# Antibody variants against an XRE family transcriptional regulator

The target was an XRE family transcriptional regulator from Campylobacterales.

Target sequence: MNKKINNLSTDELYILIGKNVARLRSEANLSQLELSLEMGNKSPSLVSAAELYANKRKFNIAQLHKIAKILDIDISEFFKEL

Starting antibody Fv, numbered sequentially along each chain: VH: QVQLVQSGAEVKKPGSSVKVSCKASGGRFNNNTVSWVRQAPGQGLEWMGWIVLLTGATNYAQKFQGRVIITADESSNTAYMELNSLKSEDTAVYYCAKDYQYRNRGGRKVRIGAFDIWGQGTMVTVSS VL: DIVLTQTPLSLPVSLGDQASISCRSSQSLVDKRSLQRFHWYLQKPGQSPKLLIYKVSDRFSGVPDRFSGSGSGTDFTLKISRVEAEDLGVYFCSQVTEAYAVTFGAGTKLELK

All structures were computed, and every statement about binding reflects a prediction rather than a measurement.

## Candidate 1

Heavy-chain R108L/V110S was combined with light-chain R37F/Y100F. In CDR-H3, R108 had salt-bridged target E27 and E77, and V110 had rested on target N29. R37 (CDR-L1) had paired with target E34, while Y100 (CDR-L3) had contacted target L30, E34 and E38. The candidate ranked level with the starting design, which remained the current lead. L108 lay against target L24, E27 and A28, and F37 against N29, so new packing may have offset the lost charge pairs.

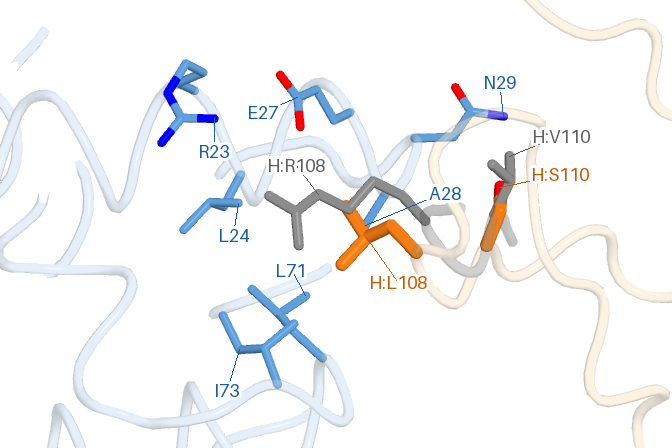
Heavy-chain R108L/V110S near target L24, E27, A28 and N29, with old side chains gray, new ones orange and target residues blue. The close-ups each come from a single predicted structure, whose polar contacts are dashed; a bond that most other predictions lack is treated as absent in the text.

## Candidate 2

Heavy-chain T55R altered a CDR-H2 residue that touched target K66 and hydrogen-bonded to the E38 backbone, while light-chain R37N removed a bridge to target E34. Predicted binding was essentially unchanged. R55 sat near the like-charged K66, and N37 hydrogen-bonded to target N29. Both positions appeared tolerant.

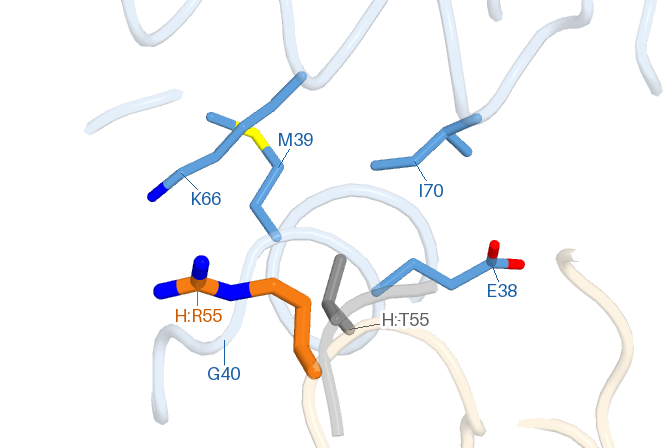
Heavy-chain T55R near target E38 and K66.

## Candidate 3

Heavy-chain R108K accompanied light-chain R33E in CDR-L1. R108 had bridged target E27 and E77; R33 had bridged E34 and touched N29. This pair ranked far lower. K108 retained only the E27 bridge, and E33 scarcely reached N29. Reversing a charge near the acidic E34 was a plausible cause, though it was not tested alone.

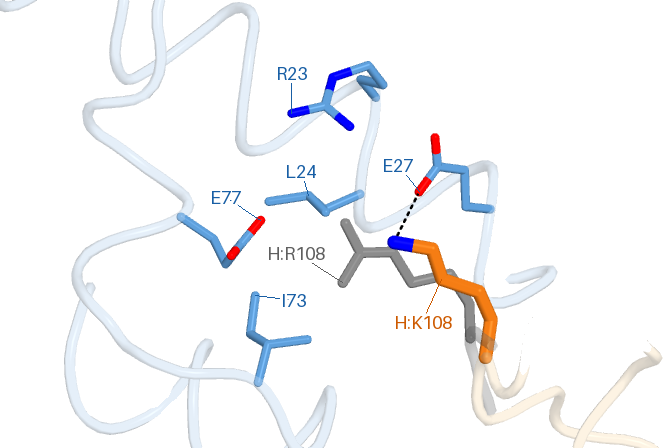
Heavy-chain R108K near target E27 and E77.

## Candidate 4

Heavy-chain G106L added a side chain at a CDR-H3 position without stable contact. Light-chain Y100F removed the hydroxyl that bonded to target E38. The candidate strongly outperformed in silico and became the current lead. L106 packed against target E27, and F100 stayed on L30 and E34. Y100F had brought no net gain within candidate 1, so the added leucine surface probably contributed.

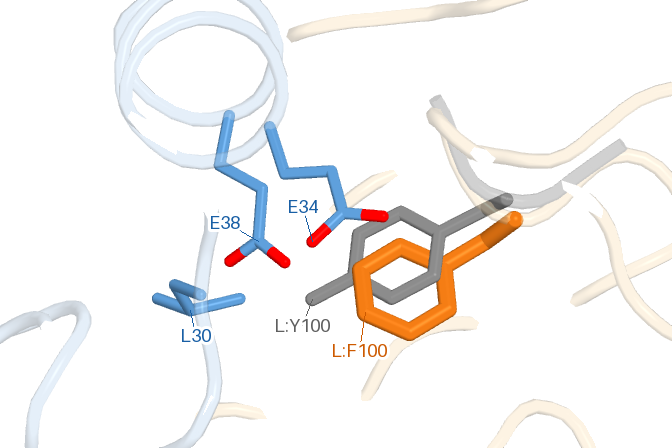
Light-chain Y100F beside target L30, E34 and E38.

## Candidate 5

Heavy-chain R103G removed a CDR-H3 salt bridge to target D72, and light-chain F100W enlarged the ring on target L30 and E34. Together they were predicted to diminish binding. G103 made no lasting contact, while W100 extended to target E38. The lost bridge or the bulkier ring could have been responsible.

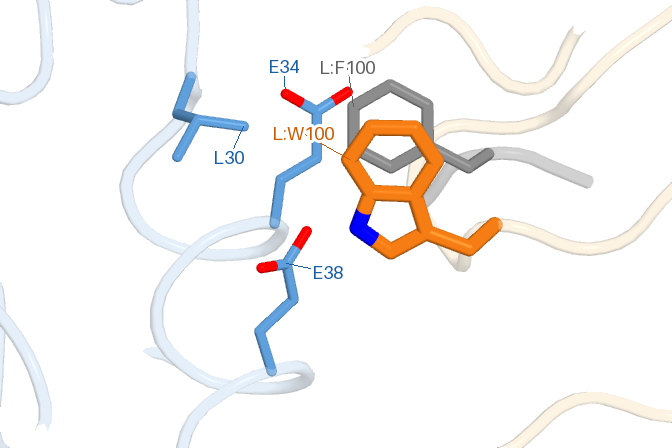
Light-chain F100W beside target L30, E34 and E38.

## Candidate 6

Heavy-chain A57F/R111E replaced two neighbors of target E38: A57 (CDR-H2) had packed against it, and R111 (CDR-H3) had salt-bridged it. The design underperformed heavily in silico. F57 reached target L37, G40, N41 and K42, but E111 disengaged, probably repelled by E38.

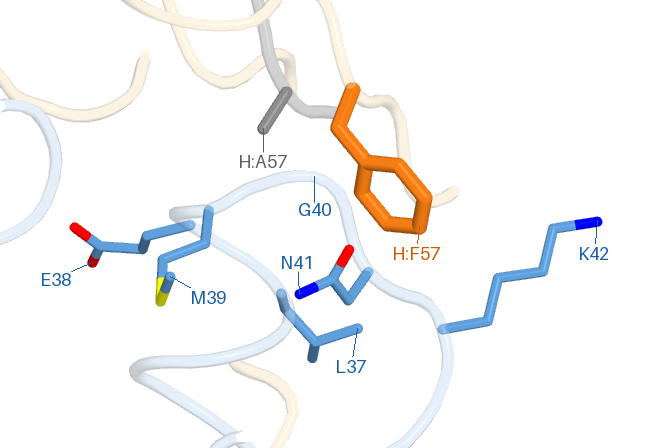
Heavy-chain A57F near target L37, G40, N41 and K42.

## Candidate 7

Heavy-chain R103I/R108K/V110T was joined by light-chain L35Q in CDR-L1. The original residues had engaged target D72, E27, A28 and N29, respectively. The result ranked below the current lead. T110 remained on A28, but I103 and Q35 lost contact and K108 only grazed the surface. These losses may have added up.

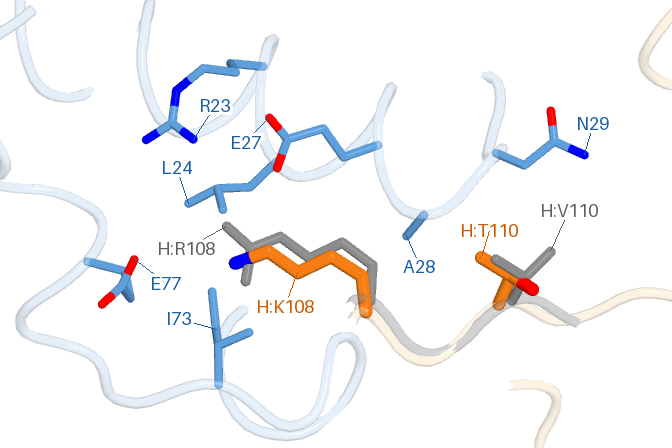
Heavy-chain R108K/V110T near target L24, E27 and A28.

## Candidate 8

Heavy-chain N31S/A57I came with light-chain R33Y/F100L. N31 (CDR-H1) had brushed target K69 and D72, A57 had touched E38, R33 had bridged E34, and F100 had covered L30 and E34. Predicted binding fell sharply. Y33 found contacts from target R25 to L30 but could not supply the charge pair, I57 shifted to target G40, and L100 left L30. Losses around E34 probably outweighed the new contacts.

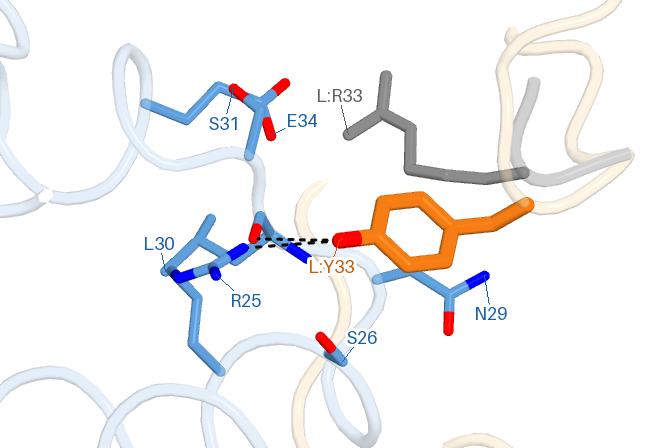
Light-chain R33Y near target R25, S26, N29, L30 and E34.

## Candidate 9

Heavy-chain V52P altered a CDR-H2 contact with target E38, alongside light-chain R33S/E98Q/A99G. R33 had bridged target E34; in CDR-L3, E98 had hydrogen-bonded to target S31, and the A99 backbone to E34. The candidate ranked far lower. G99 preserved its backbone bond, but Q98 merely rested on S31, S33 bonded only to target N29, and P52 largely withdrew. Weaker polar anchoring was a likely factor.

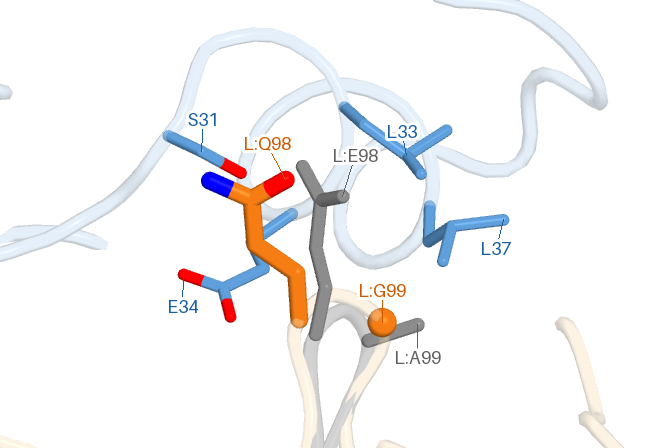
Light-chain E98Q/A99G near target S31, L33 and E34.

## Candidate 10

Heavy-chain R111H and light-chain R33A replaced the arginines paired with target E38 and E34, respectively. The design underperformed in silico. H111 hydrogen-bonded to E38 and touched target L30, while A33 barely reached N29. Largely neutral contacts apparently could not replace both salt bridges.

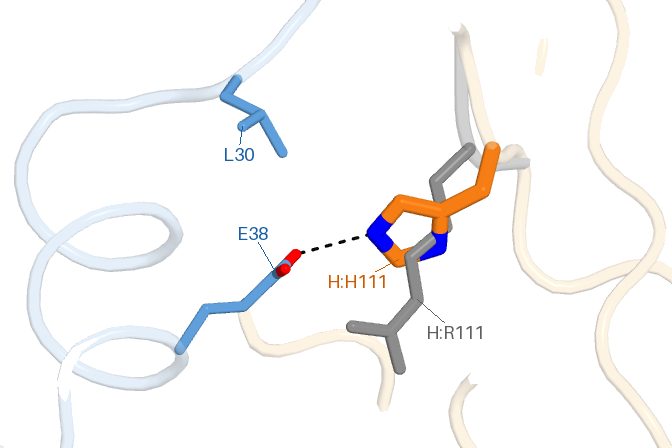
Heavy-chain R111H beside target L30 and E38.

## Candidate 11

Light-chain S34A/F100Y changed a CDR-L1 serine without stable contact and restored the hydroxyl to the ring on target L30 and E34. It ranked lower. A34 remained unengaged, while Y100 regained its hydrogen bond to target E38. The contacts did not explain the decline, although it agreed with candidate 4 in favoring phenylalanine.

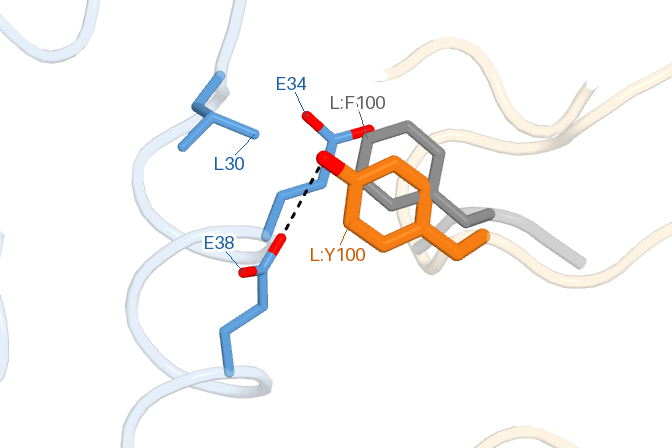
Light-chain F100Y beside target L30, E34 and E38.

## Candidate 12

Heavy-chain N104P/V110T was combined with light-chain E98I/F100W. N104 (CDR-H3) had bonded to the target E27 backbone, V110 had touched A28, E98 had bonded to S31, and F100 had covered L30 and E34. The changes were predicted to diminish binding greatly. P104 and I98 lost those hydrogen bonds, and heavy-chain L106 left E27 despite W100 staying in contact. Proline may have reshaped CDR-H3.

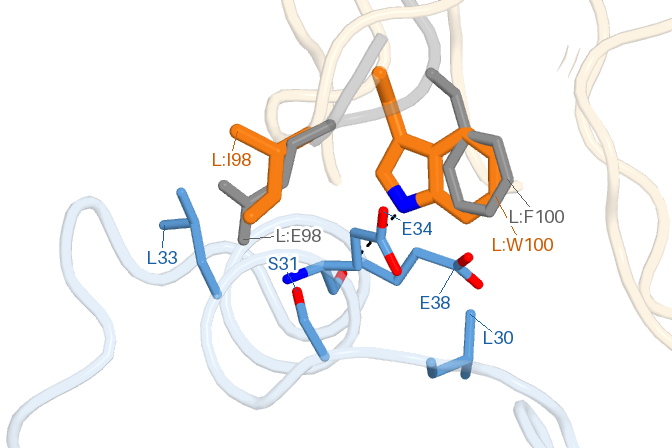
Light-chain E98I/F100W near target L30, S31 and E34.

## Candidate 13

Heavy-chain R103H/R111Q replaced the arginines bridging target D72 and E38. The candidate fell behind the current lead in the ranking. H103 lost contact, and Q111 hydrogen-bonded to E38, again suggesting that a neutral partner served this carboxylate less well.

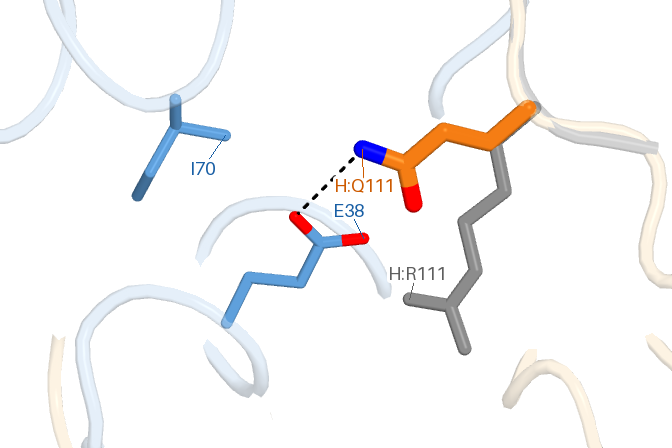
Heavy-chain R111Q near target E38 and I70.

## Candidate 14

Heavy-chain R103A/N104G/L106D/R108N altered the CDR-H3 residue paired with target D72 and three that engaged E27. It ranked far lower. No reliable binding geometry emerged, so contacts could not be assigned. Removing positive charges while adding an aspartate plausibly mismatched this acidic surface.

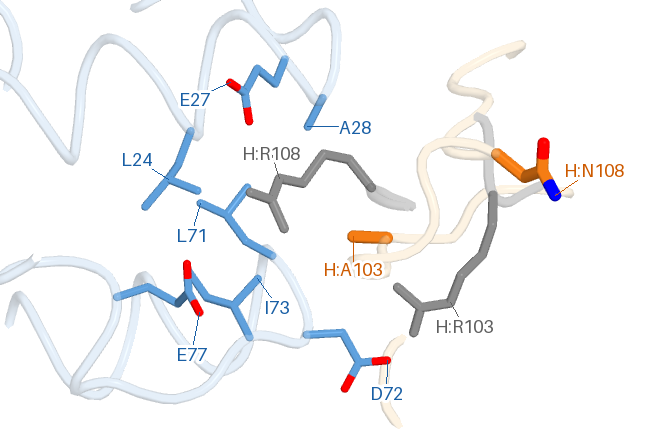
Heavy-chain R103A/R108N, overlaid on the current lead's pose, near target E27 and D72.

## Candidate 15

In heavy-chain T55L/R103G, T55 had bonded to the target E38 backbone and touched K66 and I70, while R103 had bridged D72. The ranking hardly moved, and the current lead stayed. L55 kept the packing on K66 and I70, and G103 disengaged. Either the D72 bridge was dispensable or leucine compensated, which cast suspicion on the tryptophan in candidate 5.

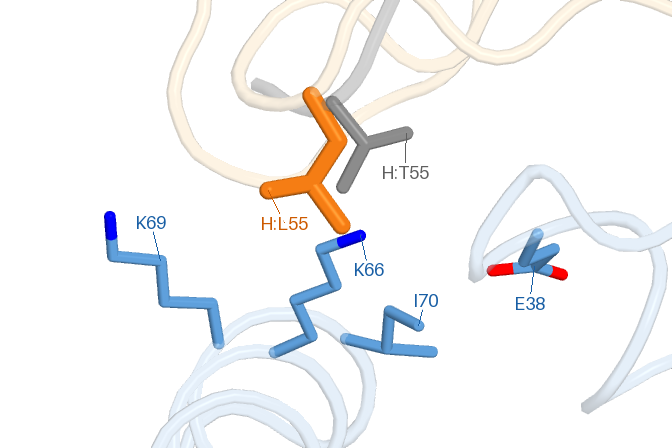
Heavy-chain T55L near target K66 and I70.

## Candidate 16

Heavy-chain V110A shortened a side chain on target A28, and light-chain A99G trimmed a residue whose backbone bonded to target E34. The pair was predicted to boost binding and became the current lead. A110 only skimmed A28 and N29, G99 kept its bond, and heavy-chain N104 gained a hydrogen bond to target N29. Smaller residues may have let the loops settle.

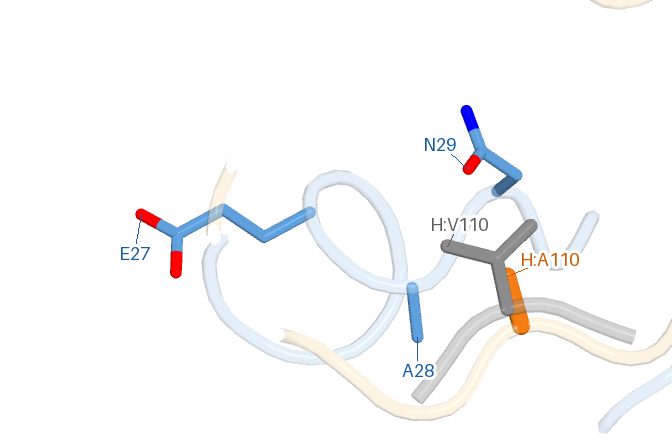
Heavy-chain V110A near target A28 and N29.

## Candidate 17

Heavy-chain V52L/A57G/A110V was combined with light-chain Q36M in CDR-L1. V52 and A57 had packed against target E38, A110 had skimmed A28 and N29, and Q36 had lacked stable contact. The candidate outperformed in silico and became the current lead. Heavy-chain L52 and W50 packed against E38, V110 returned to A28, and N31 bonded to the target K69 and I70 backbones; G57 and M36 made only light contact. CDR-H2 may have seated better, but no change was isolated.

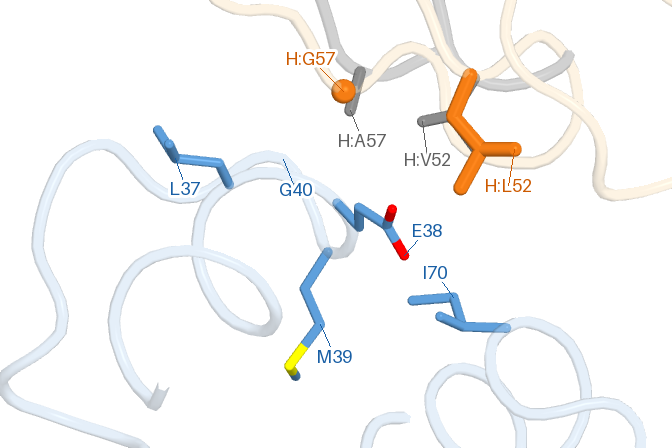
Heavy-chain V52L/A57G near target L37, E38 and G40.

## Final design and target preferences

Candidate 17 was the overall best and ranked far above the start, with a confidently predicted interface. It carried heavy-chain V52L/A57G/G106L and light-chain Q36M/A99G/Y100F.

Final sequence: VH: QVQLVQSGAEVKKPGSSVKVSCKASGGRFNNNTVSWVRQAPGQGLEWMGWILLLTGGTNYAQKFQGRVIITADESSNTAYMELNSLKSEDTAVYYCAKDYQYRNRLGRKVRIGAFDIWGQGTMVTVSS VL: DIVLTQTPLSLPVSLGDQASISCRSSQSLVDKRSLMRFHWYLQKPGQSPKLLIYKVSDRFSGVPDRFSGSGSGTDFTLKISRVEAEDLGVYFCSQVTEGFAVTFGAGTKLELK

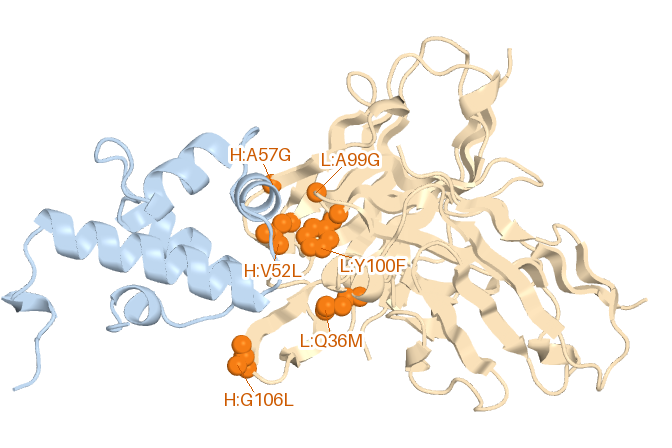
The final complex, with the target pale blue, the antibody pale orange and side chains differing from the start as orange spheres.

The predictions favored arginines at light-chain 33 and heavy-chain 111, facing target E34 and E38, and glutamate at light-chain 98, bonding to target S31. Every candidate replacing one of these ranked lower, though always alongside other changes. Light-chain 37 and heavy-chain 55 appeared more tolerant, and evidence at heavy-chain 103 and 108 was mixed.

Around these polar anchors, the predictions favored light-chain phenylalanine 100 on target L30 and E34, heavy-chain leucines 106 and 52 on target E27 and E38, and small residues at heavy-chain 57 and light-chain 99. They disfavored designs with acidic residues facing target E27, E34 or E38, bulk at heavy-chain 57, or tryptophan, tyrosine or leucine in place of light-chain F100.